# Substitutions in an antibody Fv designed against a RelE/StbE family toxin

The target was an addiction module RelE/StbE family toxin from Paraburkholderia.

Target sequence: MKVEWSPLALADREAIFDFSETRSPRVAIVRDEYISATVRRLRLFPEIGRHGRVAGTRELVVRGAPFIVAYRLEDQTITVLRVLHCSRRWPGAID

Starting Fv, numbered sequentially along the heavy (H:) and light (L:) chains: VH: QITLKESGPTLVKPTQTLTLTCTFSGFSLSTDGIAVSWIRQPPGKALEWLALIFGSGMTLNNPSLKSRLTVTKDTSKNQVVLTMTNMDPVDTATYYCARMDKDPNFDYWGQGTLVTVSS VL: DIQMTQSPSSLSTSVGDRVTITCRASQGIVLFVAWYQQKPGKAPKLLIYEADILESGVASRFSGSGSGTDFTFTISSLQPEDVATYFCQQLLSSPMTFGQGTKLEIK

Computed backbone of the complex, before any changes:
Amino acid sequence: MKVEWSPLALADREAIFDFSETRSPRVAIVRDEYISATVRRLRLFPEIGRHGRVAGTRELVVRGAPFIVAYRLEDQTITVLRVLHCSRRWPGAID
Amino acid sequence: QITLKESGPTLVKPTQTLTLTCTFSGFSLSTDGIAVSWIRQPPGKALEWLALIFGSGMTLNNPSLKSRLTVTKDTSKNQVVLTMTNMDPVDTATYYCARMDKDPNFDYWGQGTLVTVSS
Amino acid sequence: DIQMTQSPSSLSTSVGDRVTITCRASQGIVLFVAWYQQKPGKAPKLLIYEADILESGVASRFSGSGSGTDFTFTISSLQPEDVATYFCQQLLSSPMTFGQGTKLEIK
């Protein structure tokens, strides 16, 4: 099972890190580790995300941090589409 | 009531192929994110994860055993089948099937079946 | 493979005592550890998942804590029915590995 990060998901991850770092560098590191580990678990459990708000996508809550990973599962590839805050209004396009 | 039960031979000779069937009730593999796993425990030793299969038919095998293991399913019969080739006395263990839920974790286990590999 | 090392390997204590069992992962697993109870001749029973979440129907005297590589399982007040072997398991990466177990007995 192969994991790919879309450009938007990488930008989301960087934005989360930068915002968290301005408040606490330690929190920024911990939250990024939780996001990364959540995505690694999808290699074991690719179907554990609920069906997403956008057709053809899945969503998985990051345990220990207030984020959701939106991803697509196709054949042997997981594509991470977005990493969004749980309380944030969802974007219309996540591809 | 969720239950799982392992069935198959209890005695296998070295080099033979083992086939075990997990029959379960109270849930379906057609439920999104649910899987069935095989785990074994040699007498007096730690549990060892073997494989899992999702309702989609997607499987994951323990890399140390990858070429010896095949897992298949029959969703309509609520069955999952483990096939393990080239059995050896070190493969003597209690074999369990277990449900993996969406969280994920192994929340329901069968009672297990002891498989002895000896001449 | 991520190795899970439990301590102690066995423990004998009295009813009502606090019991602590530890599990160390050879690599960081964030919080993706489960704890199981196994009585002789029985299948494992899930007690705790994701380090500190109590499985439904499990007694509140059981708890877990930790993150990273060091995890702790606690029984706040040991009961006679808690005599069993206890295992940790990591669920971050394949293969999902188990600890060797801690045998718990009552004096």
């Amino acid at each position: 099972m192969k994991v790919e990060w879309s450009p938007l998901a990488l930008a989301d991850r960087e934005a989360i890190f930068d915002f968290s770092e301005t408040r606490s560098p330690r929190v920024a590191i911990v939250r990024d580790e939780y996001i990364s580990a959540t995505v690694r678990r999808l290699r074991l459990f690719p179907e554990i995300g609920r069906h997403g708000r956008v057709a053809g996508t899945r969503e998985l809550v990051v345990r220990g941090a207030p984020f959701i990973v939106a991803y697509r599962l196709e054949d042997q590839t997981i594509t991470v589409l977005r990493v969004l805050h749980c309380s944030r209004r969802w974007p219309g396009a996540i591809d | 009531q969720i239950t799982l039960k392992e069935s198959g031979p209890t005695l296998v000779k070295p080099t033979q192929t083992l086939t075990l069937t997990c029959t379960f009730s109270g849930f379906s593999l057609s439920t999104d994110g649910i899987a069935v796993s095989w785990i074994r425990q040699p007498p007096g030793k730690a549990l060892e994860w073997l494989a899992l299969i999702f309702g989609s038919g997607m499987t994951l095998n323990n890399p140390s055993l990858k070429s010896r293991l095949t897992v298949t399913k029959d969703t309509s019969k609520n069955q999952v089948v483990l096939t393990m080739t080239n059995m050896d006395p070190v493969d003597t263990a209690t074999y369990y099937c277990a449900r993996m839920d969406k969280d994920p974790n192994f929340d329901y286990w069968g009672q297990g079946t002891l498989v002895t590999v000896s001449s | 493979d991520i190795q899970m090392t439990q301590s102690p390997s066995s423990l004998s204590t009295s009813v009502g005592d606090r019991v602590t069992i530890t599990c160390r992962a050879s690599q960081g697993i964030v919080l993706f550890v489960a704890w199981y109870q196994q009585k002789p001749g029985k299948a494992p029973k899930l007690l705790i998942y994701e380090a500190d979440i109590l499985e439904s129907g499990v007694a509140s005297r059981f708890s877990g804590s930790g993150s990273g590589t060091d995890f702790t399982f606690t029984i706040s007040s040991l009961q006679p029915e808690d005599v069993a072997t206890y295992f940790c398991q990591q669920l971050l990466s394949s293969p999902m590995t188990f600890g060797q177990g801690t045998k718990l007995e009552i004096k």

Every structure and outcome here was computed, with predictions rather than assays deciding each comparison.

Mutant 1. L:Phe32Leu underperformed the starting design in silico by a wide margin and was dropped. In CDR-L1, the phenylalanine had rested against target Ala37, Arg41 and Arg63. With leucine, the complex could not be modelled reliably, so there were no new contacts to inspect. A flat aromatic ring can lie along arginine side chains in a way that a smaller, branched leucine cannot, which may explain the loss.

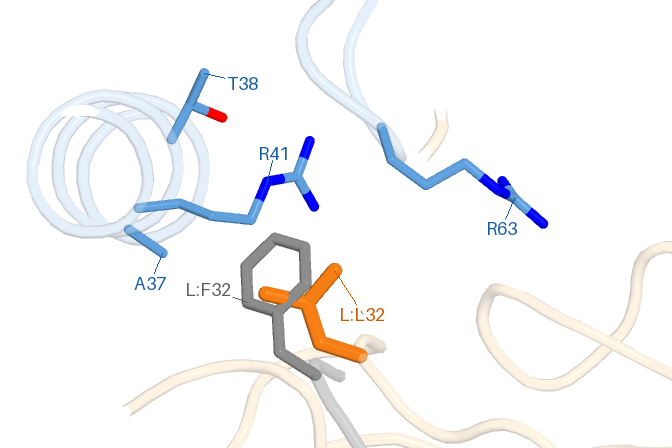
L:Phe32Leu is shown with the old side chain gray, the new one orange, and target Ala37, Thr38, Arg41 and Arg63 blue. In every panel, a dashed line is a polar contact in that particular model; the discussion ignores those that don't recur across predictions.

Mutant 2. L:Ser93Glu outperformed the starting design in silico and became the baseline. The CDR-L3 serine had only grazed target Leu44, whereas the longer glutamate brushed both Leu44 and Arg40. No salt bridge appeared in this model, but a negative charge near that arginine plausibly helped.

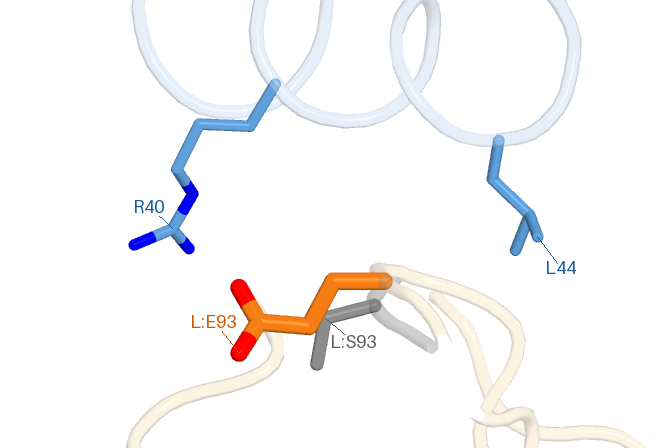
L:Ser93Glu is drawn beside target Arg40 and Leu44.

Mutant 3. Adding H:Phe54Tyr gave a design that outperformed the baseline in silico, and it was carried forward. The CDR-H2 ring still lay against target Pro46 and Glu47, and the tyrosine added a hydrogen bond to the backbone of target Leu44. Gaining a polar contact while keeping the packing was the likely benefit, even though L:Glu50 lost its salt bridge to target Arg41.

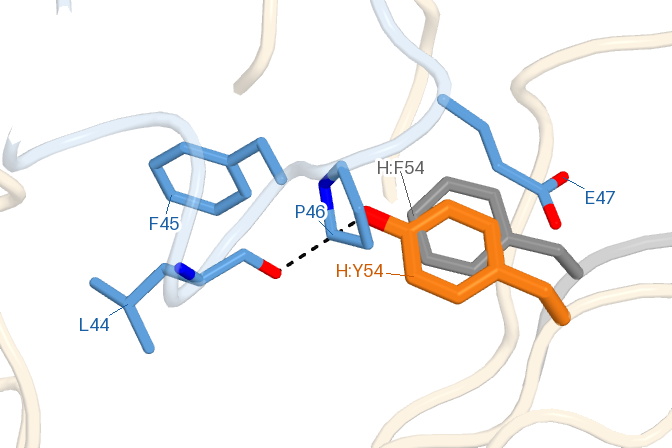
H:Phe54Tyr appears with target Leu44, Phe45, Pro46 and Glu47.

Mutant 4. H:Leu60Ser/H:Pro104Ala outperformed the baseline in silico, and both substitutions were kept. In CDR-H2, serine preserved leucine's contact with target Leu44 and added a hydrogen bond to its backbone. In CDR-H3, proline had touched target Arg41, Phe45 and Ile48, while alanine reached only Phe45. Elsewhere, H:Trp49 met target Leu44, H:Leu52 met Phe45, and H:Tyr54 traded Pro46 for Phe45. The smaller side chains may have let their neighbours settle onto this hydrophobic patch, though neither substitution was tested alone.

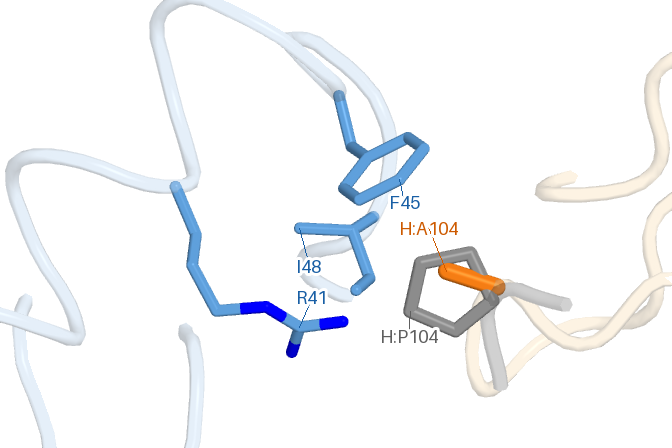
H:Pro104Ala is shown with target Arg41, Phe45 and Ile48.

Mutant 5. H:Met58Phe/H:Lys102Gly roughly matched the baseline and was not adopted. The CDR-H2 phenylalanine kept methionine's contacts with target Met1 and Pro46 but not Leu73. In CDR-H3, glycine skimmed target Ile48 just as lysine had. H:Leu52 gained contact with target Leu44, while H:Ser60 lost its hydrogen bond there and L:Leu91 left target Phe45. These changes may have cancelled out.

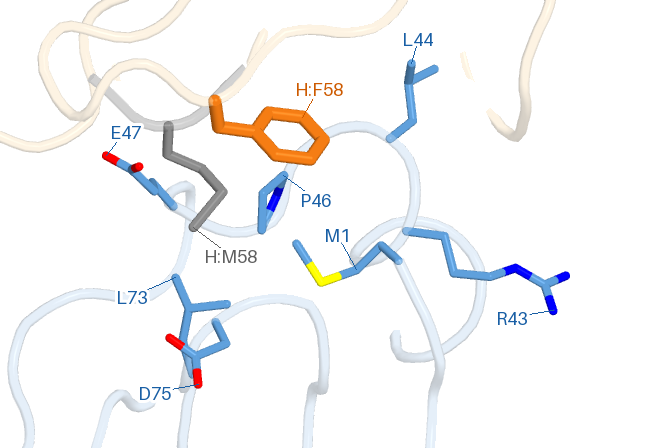
H:Met58Phe is drawn among target residues including Met1, Pro46 and Leu73.

Mutant 6. With H:Val36Ile/H:Asn105Gly, the design underperformed in silico, so the baseline stood. Neither position, in CDR-H1 and CDR-H3 respectively, touched the target consistently before or after. H:Ala104 lost target Phe45 and H:Asp32 lost its hydrogen bond to target His51, although H:Tyr54 and H:Asp103 picked up target Pro46 and Ile48, respectively. An indirect effect on loop shape seemed likely, but could not be assigned to either substitution.

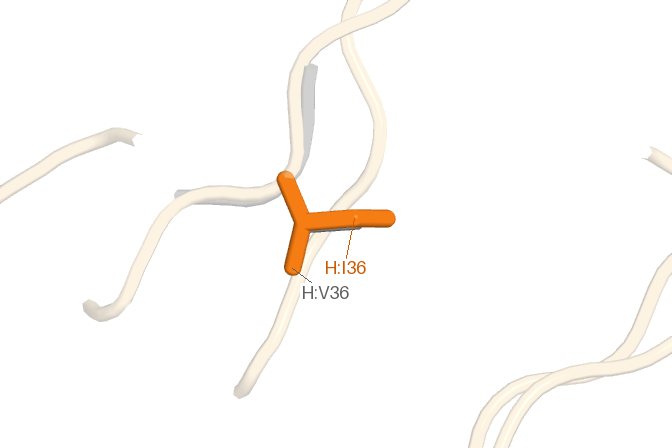
H:Val36Ile is shown with no target residue near enough to draw.

Mutant 7. L:Leu91Gly/L:Met96Leu came out about level with the baseline and was set aside. Within CDR-L3, glycine gave up contact with target Phe45 but retained the main-chain hydrogen bond to target Arg41, which needs no side chain. L:Leu96 covered target Leu44 and Phe45 as methionine had, suggesting that either hydrophobic residue could serve. New contacts between H:Asp32 and target His51 brought no evident net gain.

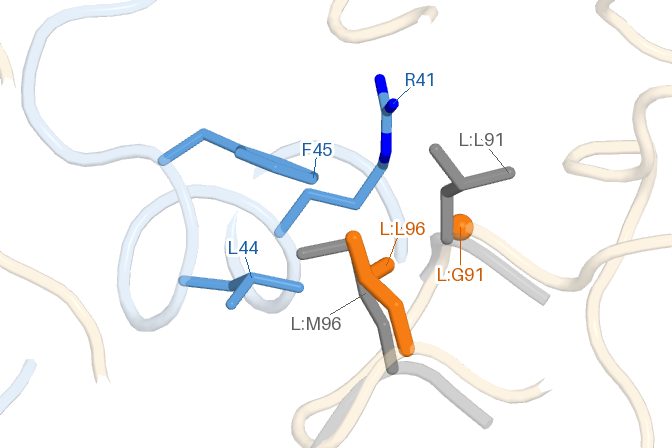
L:Leu91Gly/L:Met96Leu appears with target Arg41, Leu44 and Phe45.

Mutant 8. H:Met58Phe/L:Val30Ala outperformed the baseline in silico and replaced it. Phenylalanine again held target Met1 and Pro46 and released Leu73, while the CDR-L1 alanine kept target Tyr34 but lost Ala37. The surrounding shifts of mutant 5 recurred, now joined by a hydrogen bond from the H:Asp103 backbone to target Arg41. Trimming L:Val30 may have allowed a better fit, but mutant 5 also carried H:Lys102Gly, so the comparison isolated no single substitution.

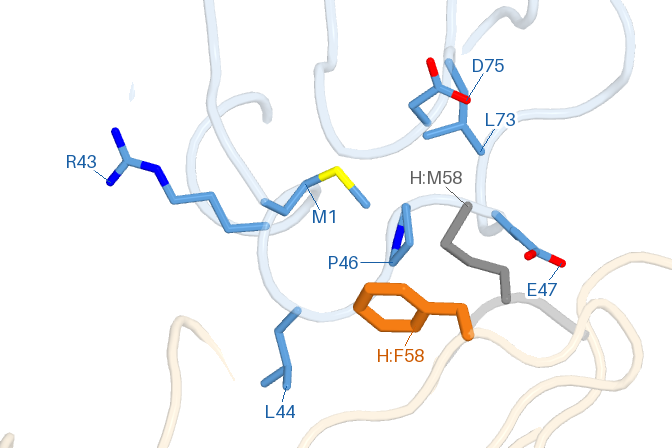
H:Met58Phe is shown near target residues including Met1, Leu44, Pro46 and Leu73.

Mutant 9. H:Tyr54Asn/H:Ser60Val made little difference, and the baseline was retained. Tyrosine had by now been lying against target Phe45 and Glu47, and asparagine offered a hydrogen bond to Glu47 instead. Valine pressed on target Leu44, which serine had only brushed, but H:Trp49 and H:Leu52 lost their hold on it. The ring was thus dispensable in this pairing, perhaps because the new contacts compensated.

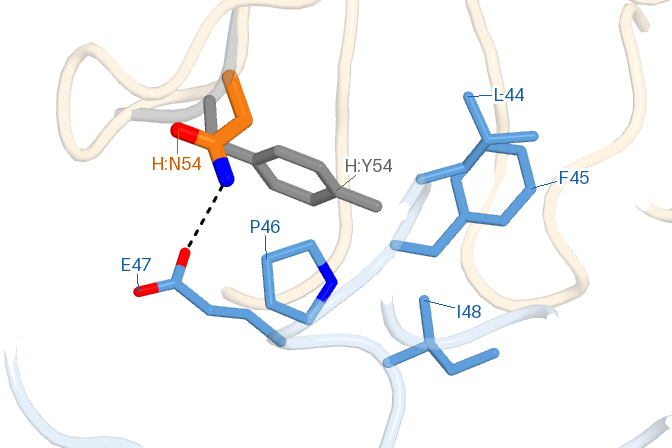
H:Tyr54Asn is drawn alongside target residues Leu44 through Ile48.

Mutant 10. H:Thr59Lys performed on a par with the baseline and was not kept. Neither side chain at this CDR-H2 position made lasting contact with the target. H:Lys102 gained a hydrogen bond to the backbone of target Glu47 but also approached the positive charge of target Arg58, possibly offsetting attraction with repulsion.

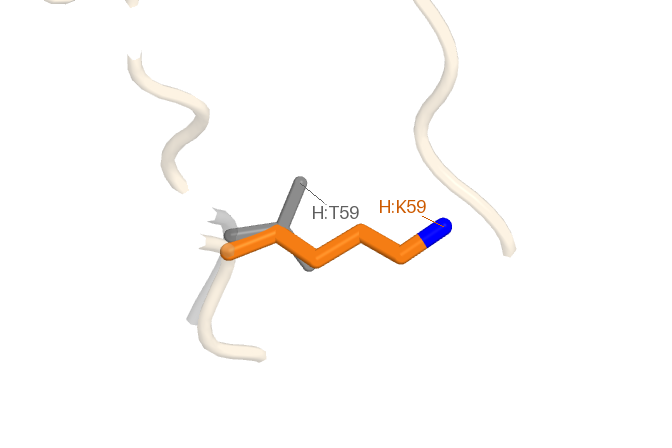
H:Thr59Lys appears with no target residue within drawing distance.

Mutant 11. H:Tyr54Phe/H:Asn105Pro underperformed in silico and was discarded. Phenylalanine kept tyrosine's contacts with target Phe45 and Glu47, and proline, like asparagine, had no stable partner on the target. However, H:Asp103 lost its backbone bond to target Arg41, and H:Ala104 came off Phe45. Both mutants that replaced H:Asn105 lost this Phe45 contact, hinting that the asparagine supported CDR-H3. Removing the tyrosine hydroxyl, which had helped in mutant 3, could also have contributed.

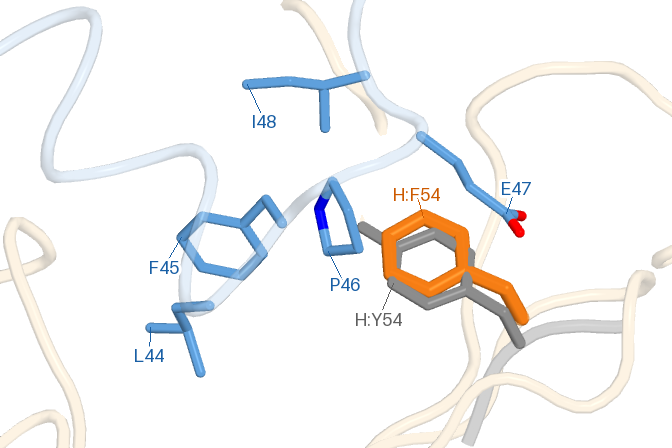
H:Tyr54Phe is shown with target residues Leu44 through Ile48.

Mutant 12. On its own, L:Leu91Gly was about even with the baseline, which stayed in place. The backbone hydrogen bond to target Arg41 survived, although neighbouring L:Leu92 no longer leaned on that arginine. As in mutant 7, the leucine side chain appeared to contribute little.

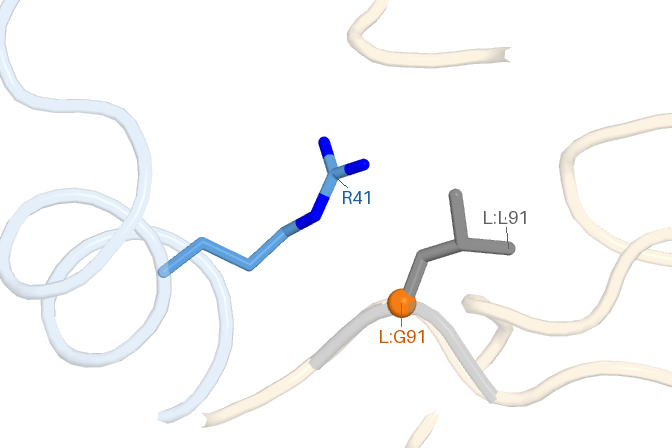
L:Leu91Gly is drawn next to target Arg41.

Mutant 13. L:Leu91Trp underperformed severely in silico and was rejected. Tryptophan lay against target Arg41, but the backbone hydrogen bond that both leucine and glycine had made was gone. The bulky indole probably disturbed the arginine's approach to the main chain, which would explain why this position tolerated losing its side chain but not this enlargement.

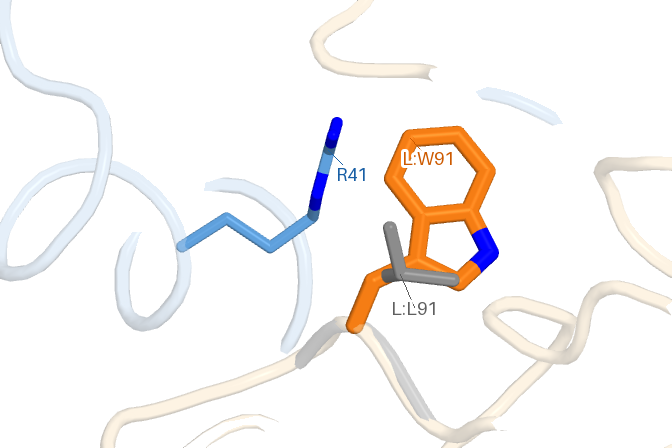
L:Leu91Trp is drawn next to target Arg41.

Mutant 14. H:Ser56Arg left performance essentially unchanged and was not carried forward. The CDR-H2 serine had hydrogen-bonded to target Glu47, whereas arginine stretched across Glu47 and Leu73 and came near the like-charged target Arg58. H:Gly33 and H:Lys102 gained hydrogen bonds to Glu47, with the lysine also nearing Arg58. Added contact and added repulsion may have balanced.

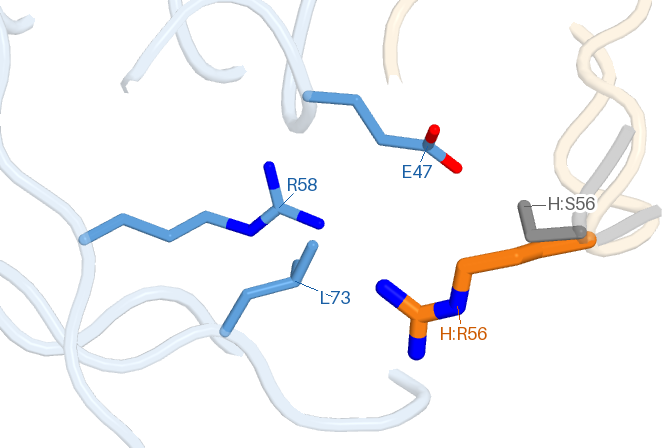
H:Ser56Arg appears with target Glu47, Arg58 and Leu73.

Mutant 15. H:Asp103Ile roughly tied with the baseline, so aspartate remained. This CDR-H3 position lost its backbone hydrogen bond to target Arg41, and isoleucine made only glancing contact with target Arg41 and Ile48. That bond was apparently expendable, which argued against treating it as the sole explanation for mutant 8 or 11.

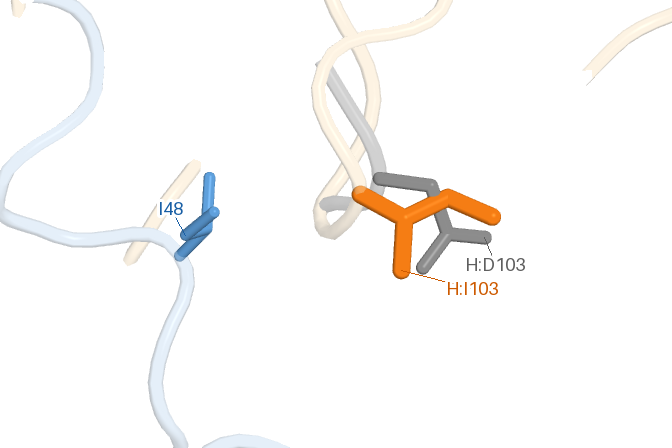
H:Asp103Ile is shown beside target Ile48.

Mutant 16. H:Asp32Ser neither gained nor lost appreciable ground and was passed over. The CDR-H1 aspartate had formed a salt bridge with target Arg58 while sitting near the negative charge of target Glu47. Serine removed both the ion pair and the repulsion, and hydrogen-bonded to target His51 and Arg58, seemingly an even exchange.

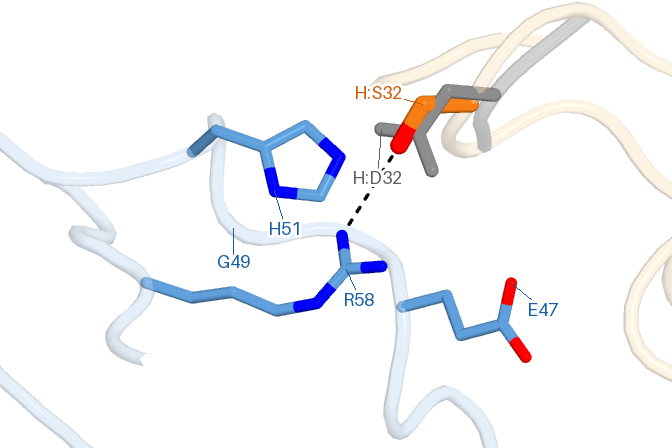
H:Asp32Ser is drawn with target Glu47, Gly49, His51 and Arg58.

Mutant 17. H:Asp32Asn/H:Tyr54Gln underperformed the baseline in silico and was not retained. Asparagine replaced the salt bridge with hydrogen bonds to target Arg58 and the Gly49 backbone. Glutamine touched target Glu47 and bonded to its backbone but lacked tyrosine's contact with Phe45, and L:Leu92 slipped off target Arg41. Similar losses had been tolerated in mutants 9, 12 and 16, so the contacts did not clearly explain this result.

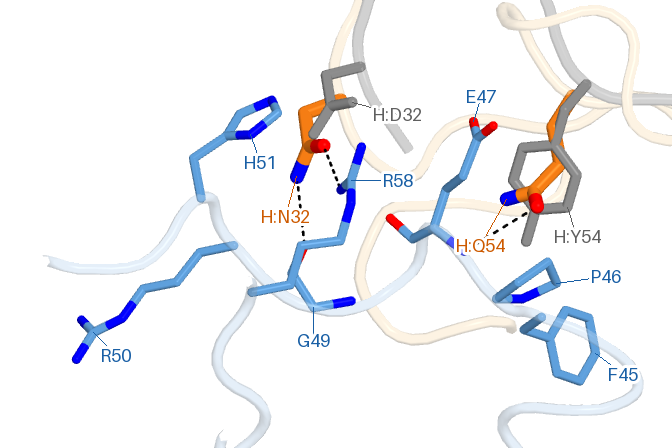
H:Asp32Asn/H:Tyr54Gln appears among target residues including Phe45, Glu47, Gly49 and Arg58.

The best design overall was mutant 8, which carried H:Phe54Tyr/H:Met58Phe/H:Leu60Ser/H:Pro104Ala and L:Val30Ala/L:Ser93Glu. It far outperformed the starting design in silico, and its interface was predicted with confidence.

Final sequence: VH: QITLKESGPTLVKPTQTLTLTCTFSGFSLSTDGIAVSWIRQPPGKALEWLALIYGSGFTSNNPSLKSRLTVTKDTSKNQVVLTMTNMDPVDTATYYCARMDKDANFDYWGQGTLVTVSS VL: DIQMTQSPSSLSTSVGDRVTITCRASQGIALFVAWYQQKPGKAPKLLIYEADILESGVASRFSGSGSGTDFTFTISSLQPEDVATYFCQQLLESPMTFGQGTKLEIK

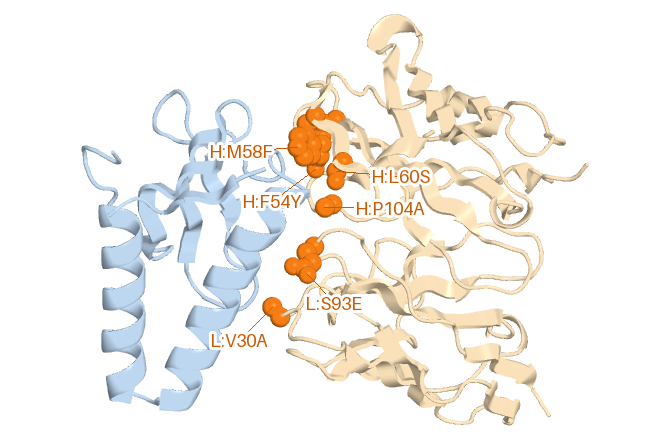
The whole final complex is shown with the target pale blue, the binder pale orange, and side chains that differ from the start as orange spheres.

The predictions favored a binder that covered target Leu44, Phe45 and Pro46 with hydrophobic side chains, supplied here by H:Trp49, H:Leu52, H:Tyr54, H:Phe58, H:Met100, H:Ala104 and L:Met96. Tyrosine was preferred to phenylalanine at H:54, and smaller residues at H:60, H:104 and L:30 featured in successful pairs. Beside this patch, the mixed charges of target Glu47 and Arg58 suited small polar partners, such as aspartate or serine at H:32 and serine at H:56. Extra positive charge in CDR-H2 brought no advantage.

Around the other target arginines, the favored design combined an aromatic ring with acids. L:Phe32 lay against target Arg41 and Arg63, L:Glu50 and L:Asp52 paired with Arg63, and L:Glu93 formed a salt bridge with Arg40 in the final model. L:Leu92 packed along target Ala37, Arg40 and Arg41, while L:91 did best with a residue that left its backbone free to bond to Arg41. The clearest changes to avoid were exchanging the ring of L:Phe32 for leucine and crowding L:91 with tryptophan. Less certainly, because the substitutions came in pairs, the predictions also discouraged glycine or proline at H:105, and asparagine at H:32 combined with glutamine at H:54.